The target was a BolA family transcriptional regulator from a Marinimicrobia bacterium.

Target sequence: MLDQIEKQIRANLDVSHFEIRDDSEMHSGHSGNSSGGGHFTALIVSADFHGLPLLKRHRLVYHALGDLMGGSIHAFSMKTLTPDEIDSD

Starting nanobody, numbered sequentially along the chain: QVQLQESGGGLVQPGGSLRLSCAASGFTSNVLGMSWVRQAPGEGREWVSSISFFFGNTYYADSVKGRFTIARDNVKNTLYLLMDSLKSDDTAVYYCARLSNNGRSIISWGQGTQVTVSS

All structures and binding changes here were computed by a predictive model, not measured.

The first trial swapped the binder's Ser29 to Lys and Leu32 to Thr, both in CDR1. Ser29 had grazed the target's Asp87, while Leu32 had rested against its His17 and Ile86. According to the prediction, the pair made the binder far worse at holding the target. No reliable bound structure emerged. Losing leucine's nonpolar contact was a plausible cause, though the lysine could also have been responsible.

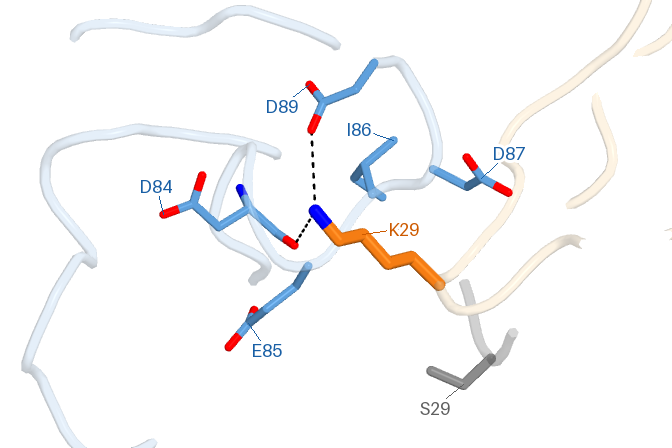
Ser29 to Lys, with the old side chain gray, the new one orange, and target residues including Ile86 and Asp87 blue. Here and below, any dashes link polar atoms that lie close in one sampled model; the text goes by what most predictions agree on, which may be fewer bonds.

Trial 2 returned to the starting design and swapped Phe54 to Leu in CDR2. The ring had lain against Thr41, Ala42, Leu43 and Lys79 on the target's strands. Predicted binding by the variant trailed far behind that of the running best. The model could not place it with confidence. Since leucine is also hydrophobic, the ring's size and flat shape probably mattered.

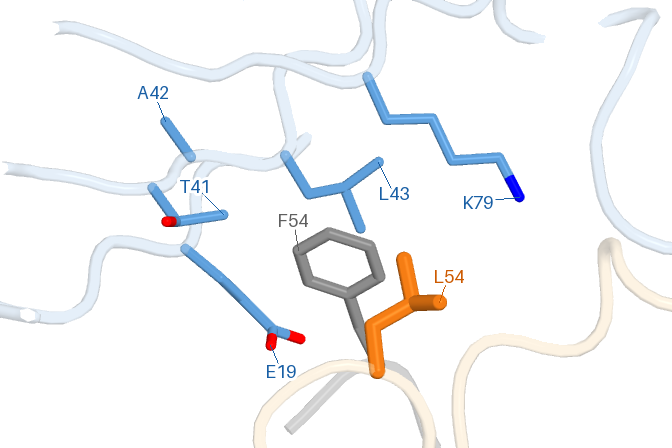
Phe54 to Leu beside the target's Thr41, Ala42, Leu43 and Lys79.

Trial 3 combined Phe54 to Ile, at that same patch, with Asn101 to Leu in CDR3. Asn101 had touched the target's helical residues Pro83 and Ile86. Were the binder to take on both swaps, the expected result would be a large loss of binding. The bound arrangement was uncertain. Removing the ring again might have been enough, so Leu101 could not be judged separately.

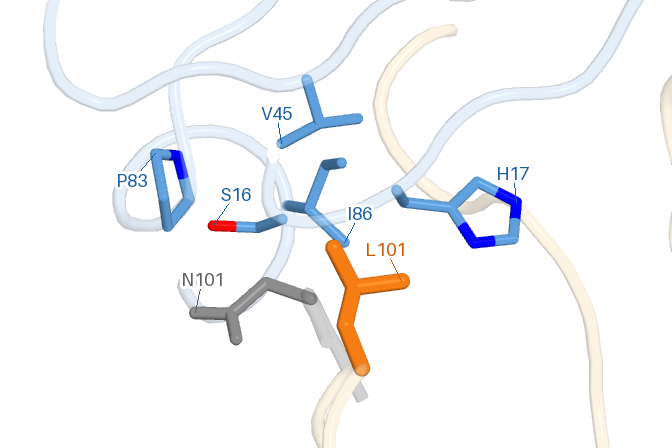
Asn101 to Leu near the target's Val45, Pro83 and Ile86.

Trial 4 swapped Thr28 to Asn in CDR1 and Asn101 to Ser. Thr28 had hydrogen-bonded through its backbone to the target's Asp87, close to where Asn101 met the same helix. The model marked this variant as binding the target better, and it became the running best. Asn28 hydrogen-bonded to the target backbone at Glu85 and Ile86. Ser101 kept the contacts with Pro83 and Ile86 and bonded to Asp87 through both backbone and side chain, while the binder's Arg98 gained a bond to the Ile86 backbone. Compact polar groups seemed to suit this helix, though neither swap could be credited alone.

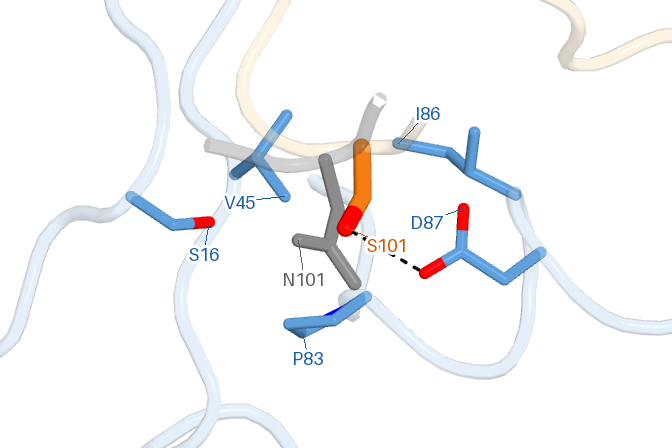
Asn101 to Ser with the target's Pro83, Ile86 and Asp87.

Trial 5 swapped Phe54 to Thr, replacing the ring that covered the target's strands around Leu43. Here is what that did in the model: it lowered affinity. Thr54 touched the target's Leu43 and Glu19 and hydrogen-bonded to the latter, but no longer reached Thr41, Ala42 or Lys79. The new bond may have made the loss milder than with leucine, without replacing the ring's broad contact.

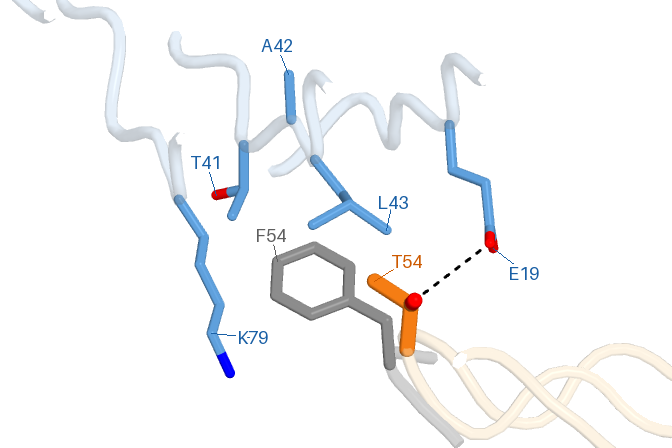
Phe54 to Thr among the target's Glu19, Thr41, Leu43 and Lys79.

Trial 6 swapped Asn28 to Met and, in CDR2, Phe55 to Asn. Asn28 had bonded to the target's helix backbone, and Phe55 had spread across the target's Glu19, Ile20, Arg21 and Thr41. The computed consequence was greatly weakened binding. There was no dependable structure to inspect, but methionine lacks asparagine's hydrogen-bond donor and asparagine lacks a ring, so either swap could have hurt.

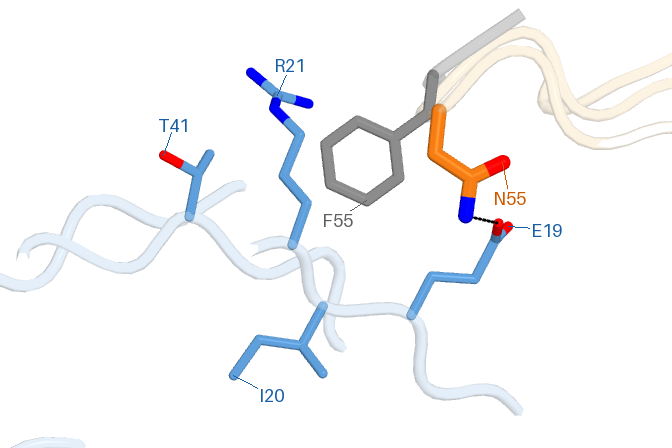
Phe55 to Asn facing the target's Glu19, Ile20, Arg21 and Thr41.

Trial 7 swapped Ile106 to Ser at a CDR3 position with no lasting target contact. According to the prediction, this made the binder better at holding the target, and the swap was carried forward. Ser106 made no consistent contact either, so the contacts did not explain the gain.

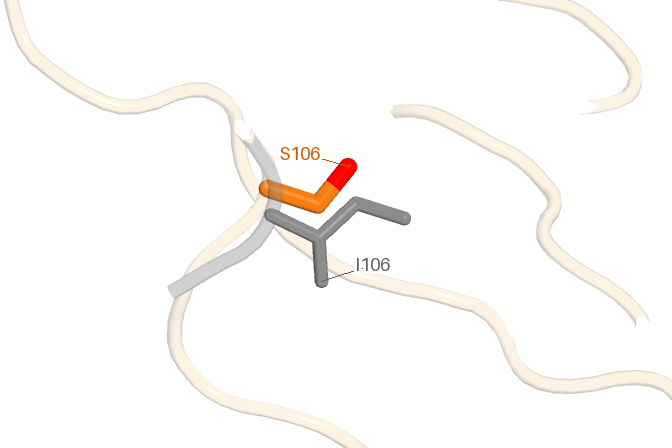
Ile106 to Ser, with no target residue near enough to draw.

Trial 8 paired Phe55 to Trp with Gly103 to Thr in CDR3. Phe55 had covered the target's strand from Glu19 to Arg21, whereas Gly103 had only brushed the target's His17. Modelled binding fell far short of that of the running best. No convincing complex was found. Both replacements added bulk, so crowding at either site was a possible reason.

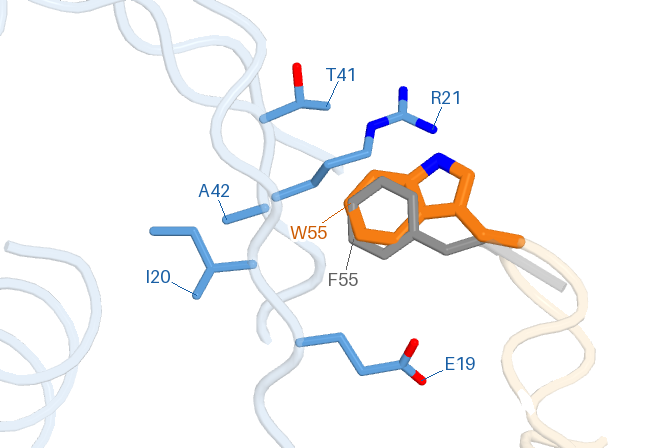
Phe55 to Trp alongside the target's Glu19, Arg21, Thr41 and Ala42.

Trial 9 swapped Ser52 to His and Asn57 to Arg in CDR2. Ser52 had hydrogen-bonded to the target's Glu19, which Asn57 had scarcely reached. Taking on both swaps was predicted to improve binding, and both joined the running best. His52 kept the bond to Glu19 and also pressed against that residue, while Arg57 hydrogen-bonded to the target backbone at Ile20. The longer side chains probably engaged this strand more fully, although their separate contributions were unknown.

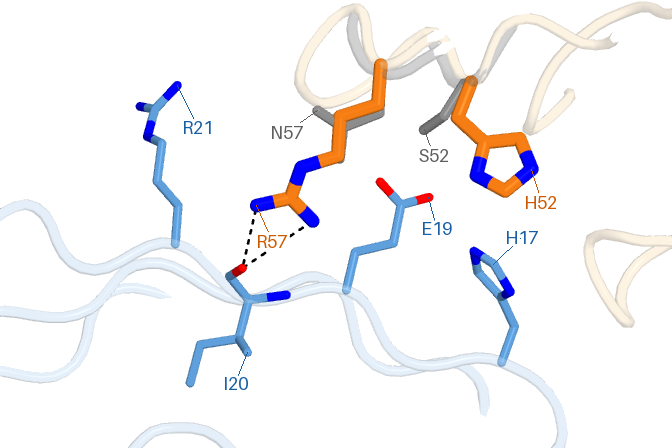
Ser52 to His and Asn57 to Arg by the target's His17, Glu19, Ile20 and Arg21.

Trial 10 swapped Asn102 to Gly in CDR3, where the binder's backbone had hydrogen-bonded to the target's His17. The model's verdict was that the variant bound the target worse. Gly102 only skimmed the target's Ser16 and His17. The binder's Asn28 also lost bonds to the helix, although its Arg98 gained a salt bridge to the target's Asp89. Glycine's flexibility may have loosened the loop, which would explain how a side-chain swap cost a backbone bond.

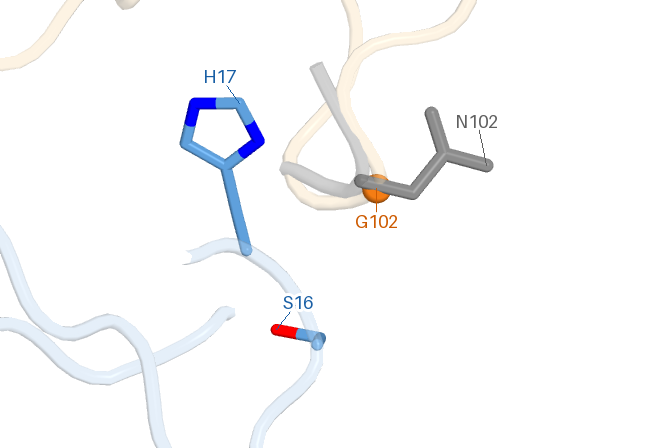
Asn102 to Gly next to the target's Ser16 and His17.

Trial 11 swapped Phe55 to Tyr and, in CDR3, Ser100 to Ala. Phe55 had sat on the target's strands, and Ser100 had lightly touched the target's Ile86 and Asp87. Here is what the pair did: it sharply lowered predicted affinity. Tyr55 retained the ring's contacts and added a hydrogen bond to the target backbone at Thr41, and Ala100 stayed peripheral. The binder's Asn28 lost its bond to Ile86, but the contacts did not readily explain so large a drop.

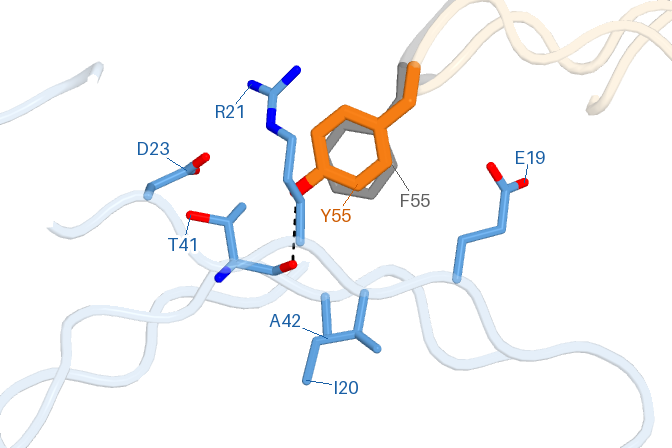
Phe55 to Tyr with the target's Glu19, Arg21, Asp23 and Thr41.

Trial 12 swapped Phe53 to Tyr in CDR2 and Leu99 to Ala in CDR3. Neither original residue had touched the target consistently. The predicted consequence was weakened binding. Tyr53 still made no steady contact, and Ala99 just grazed the target's Ile86. The cause was unclear, but one of the old side chains might have supported a binding loop from within.

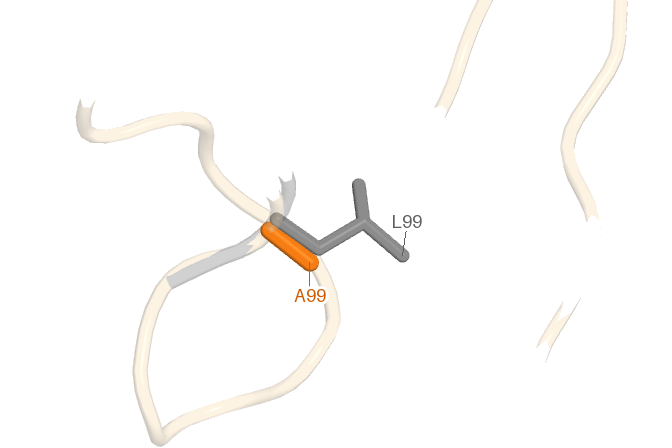
Leu99 to Ala, with no target residue close enough to appear.

Trial 13 swapped His52 to Ser and Phe54 to Leu. His52 had bonded to the target's Glu19, and Phe54 had covered the target patch around Leu43. According to the prediction, the binder became far worse at holding the target. Ser52 hardly reached Glu19, and Leu54 kept only Leu43 among the ring's partners. That shrunken footprint fitted the loss seen with leucine alone in trial 2.

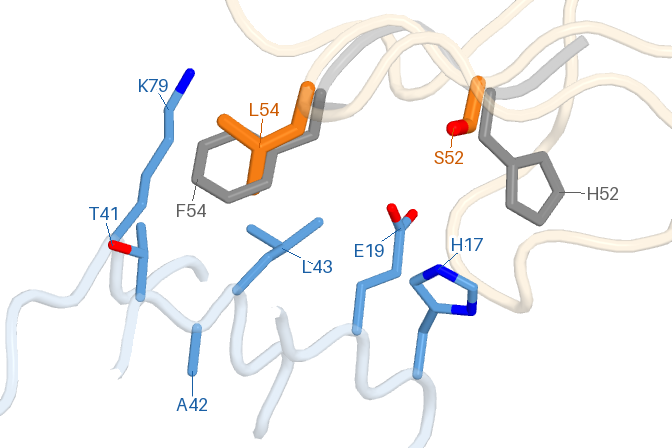
His52 to Ser and Phe54 to Leu near the target's Glu19, Thr41, Leu43 and Lys79.

Trial 14 swapped Asn28 to Asp and Phe55 to Pro. In the running best, Asn28 bonded to the target backbone at Glu85, Ile86 and Ser88, while Phe55 lay on the strands. Computed binding lagged far behind that of the running best. The variant's placement was unreliable. Aspartate's side chain cannot donate hydrogen bonds to backbone carbonyls, and proline removes the aromatic ring while constraining the loop, so both were plausible causes.

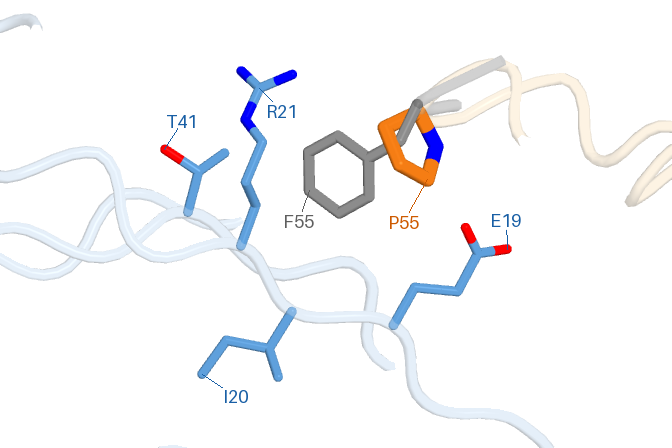
Phe55 to Pro, laid onto the earlier design's pose, by the target's Glu19, Ile20, Arg21 and Thr41.

Trial 15 swapped Phe55 to His and Gly103 to Lys, altering the ring against the target's Arg21 and the faint contact with its His17. Were the binder to adopt both, the expected result would be a large loss of binding. The model settled on no trustworthy complex. Histidine may have been too small and polar, or lysine may have disturbed CDR3.

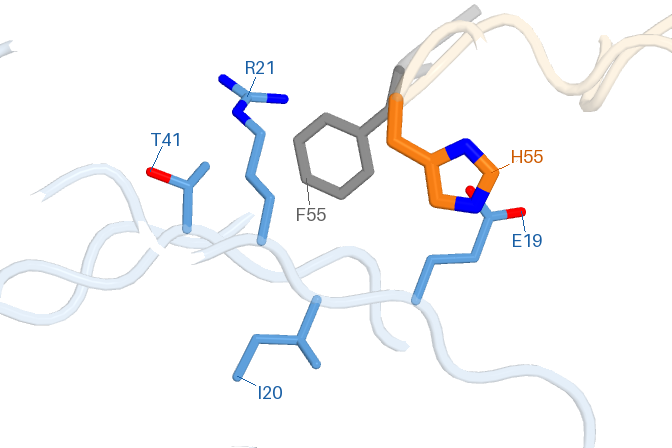
Phe55 to His opposite the target's Glu19, Ile20, Arg21 and Thr41.

Trial 16 swapped His52 to Tyr, replacing a residue that both touched and hydrogen-bonded to the target's Glu19. The model rated the variant as binding about the same, and His52 stayed. Tyr52 lost the hydrogen bond but leaned on the target's His17 as well as Glu19. Broader contact, including new CDR3 contacts with the target's Ser16 and Asp87, may have offset the missing bond.

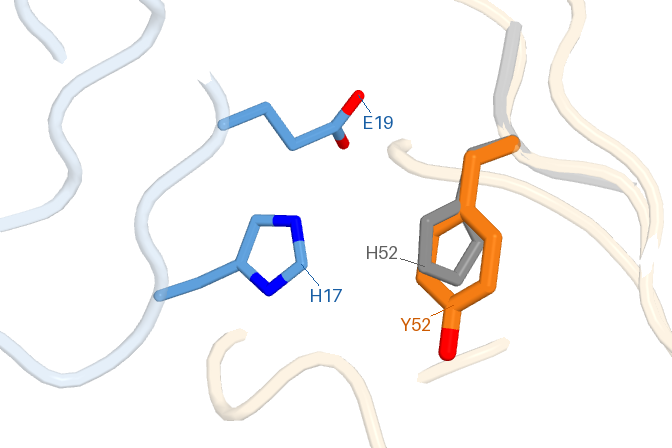
His52 to Tyr beside the target's His17 and Glu19.

Trial 17 swapped Leu32 to Pro and Phe55 to Thr. Leu32 had nestled among the target's His17, Val45 and Ile86, and Phe55 had spanned its Glu19, Ile20, Arg21 and Thr41. What these swaps did was lower modelled affinity steeply. Pro32 made only glancing contacts, Thr55 touched and hydrogen-bonded to Glu19 alone, and the binder's Asn28 and Asn30 lost contacts around the target's helix. The new polar bonds apparently could not make up for the lost hydrophobic surface.

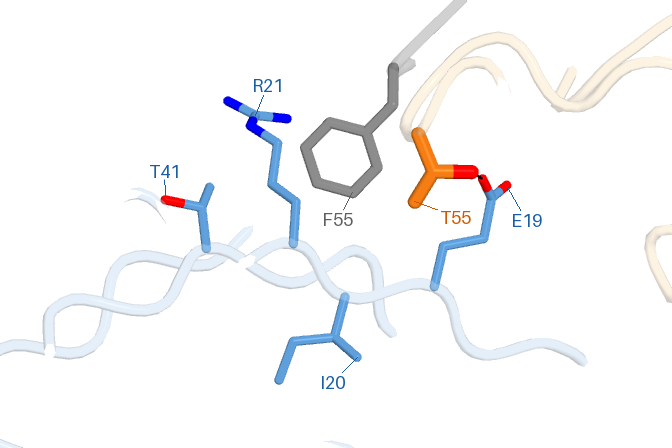
Phe55 to Thr with the target's Glu19, Ile20, Arg21 and Thr41.

Trial 18 swapped Phe55 to Trp and Gly103 to Leu, again changing the ring on the target's strands and the glycine near the target's His17. The predicted consequence was much weaker binding. No bound structure could be trusted. As in trial 8, tryptophan may have been too bulky, or CDR3 may have needed its glycine.

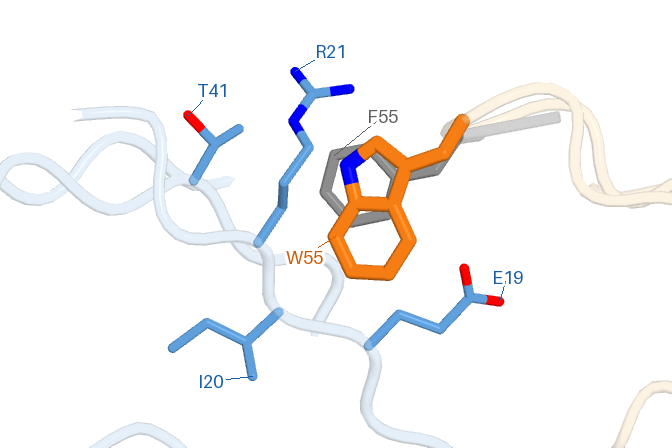
Phe55 to Trp near the target's Glu19, Ile20, Arg21 and Thr41.

The overall best was the design from trial 9, which carried Thr28 to Asn, Ser52 to His, Asn57 to Arg, Asn101 to Ser and Ile106 to Ser. It was predicted to bind far better than the start, with a confidently modelled interface.

Final sequence: QVQLQESGGGLVQPGGSLRLSCAASGFNSNVLGMSWVRQAPGEGREWVSSIHFFFGRTYYADSVKGRFTIARDNVKNTLYLLMDSLKSDDTAVYYCARLSSNGRSSISWGQGTQVTVSS

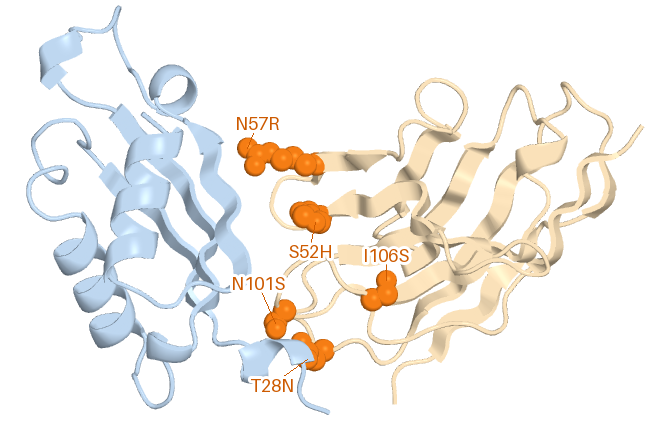
The final complex, with the target pale blue, the binder pale orange and the changed side chains as orange spheres.

The predictions favored phenylalanine at binder positions 54 and 55, lying against the target's strands. The evidence was firmer for Phe54, which was swapped alone. Every variant lacking Phe55 fared far worse, but each carried a second swap. Beside these rings, the model preferred His52 at the target's Glu19, with tyrosine about equal, together with Arg57 reaching the target backbone at Ile20.

Around the target's helix, the favored binder offered hydrogen bonds from Asn28, Asn30, Arg98 and Ser101. Its hydrophobic Leu32 bridged helix and strands, and its Asn102 backbone held the target's His17. Serine was preferred to isoleucine at binder position 106 for no evident reason. The predictions argued against glycine at 102 and against replacing either contacting phenylalanine, even with a similar residue. On the weaker evidence of paired swaps, they also argued against disturbing Leu32 or Gly103.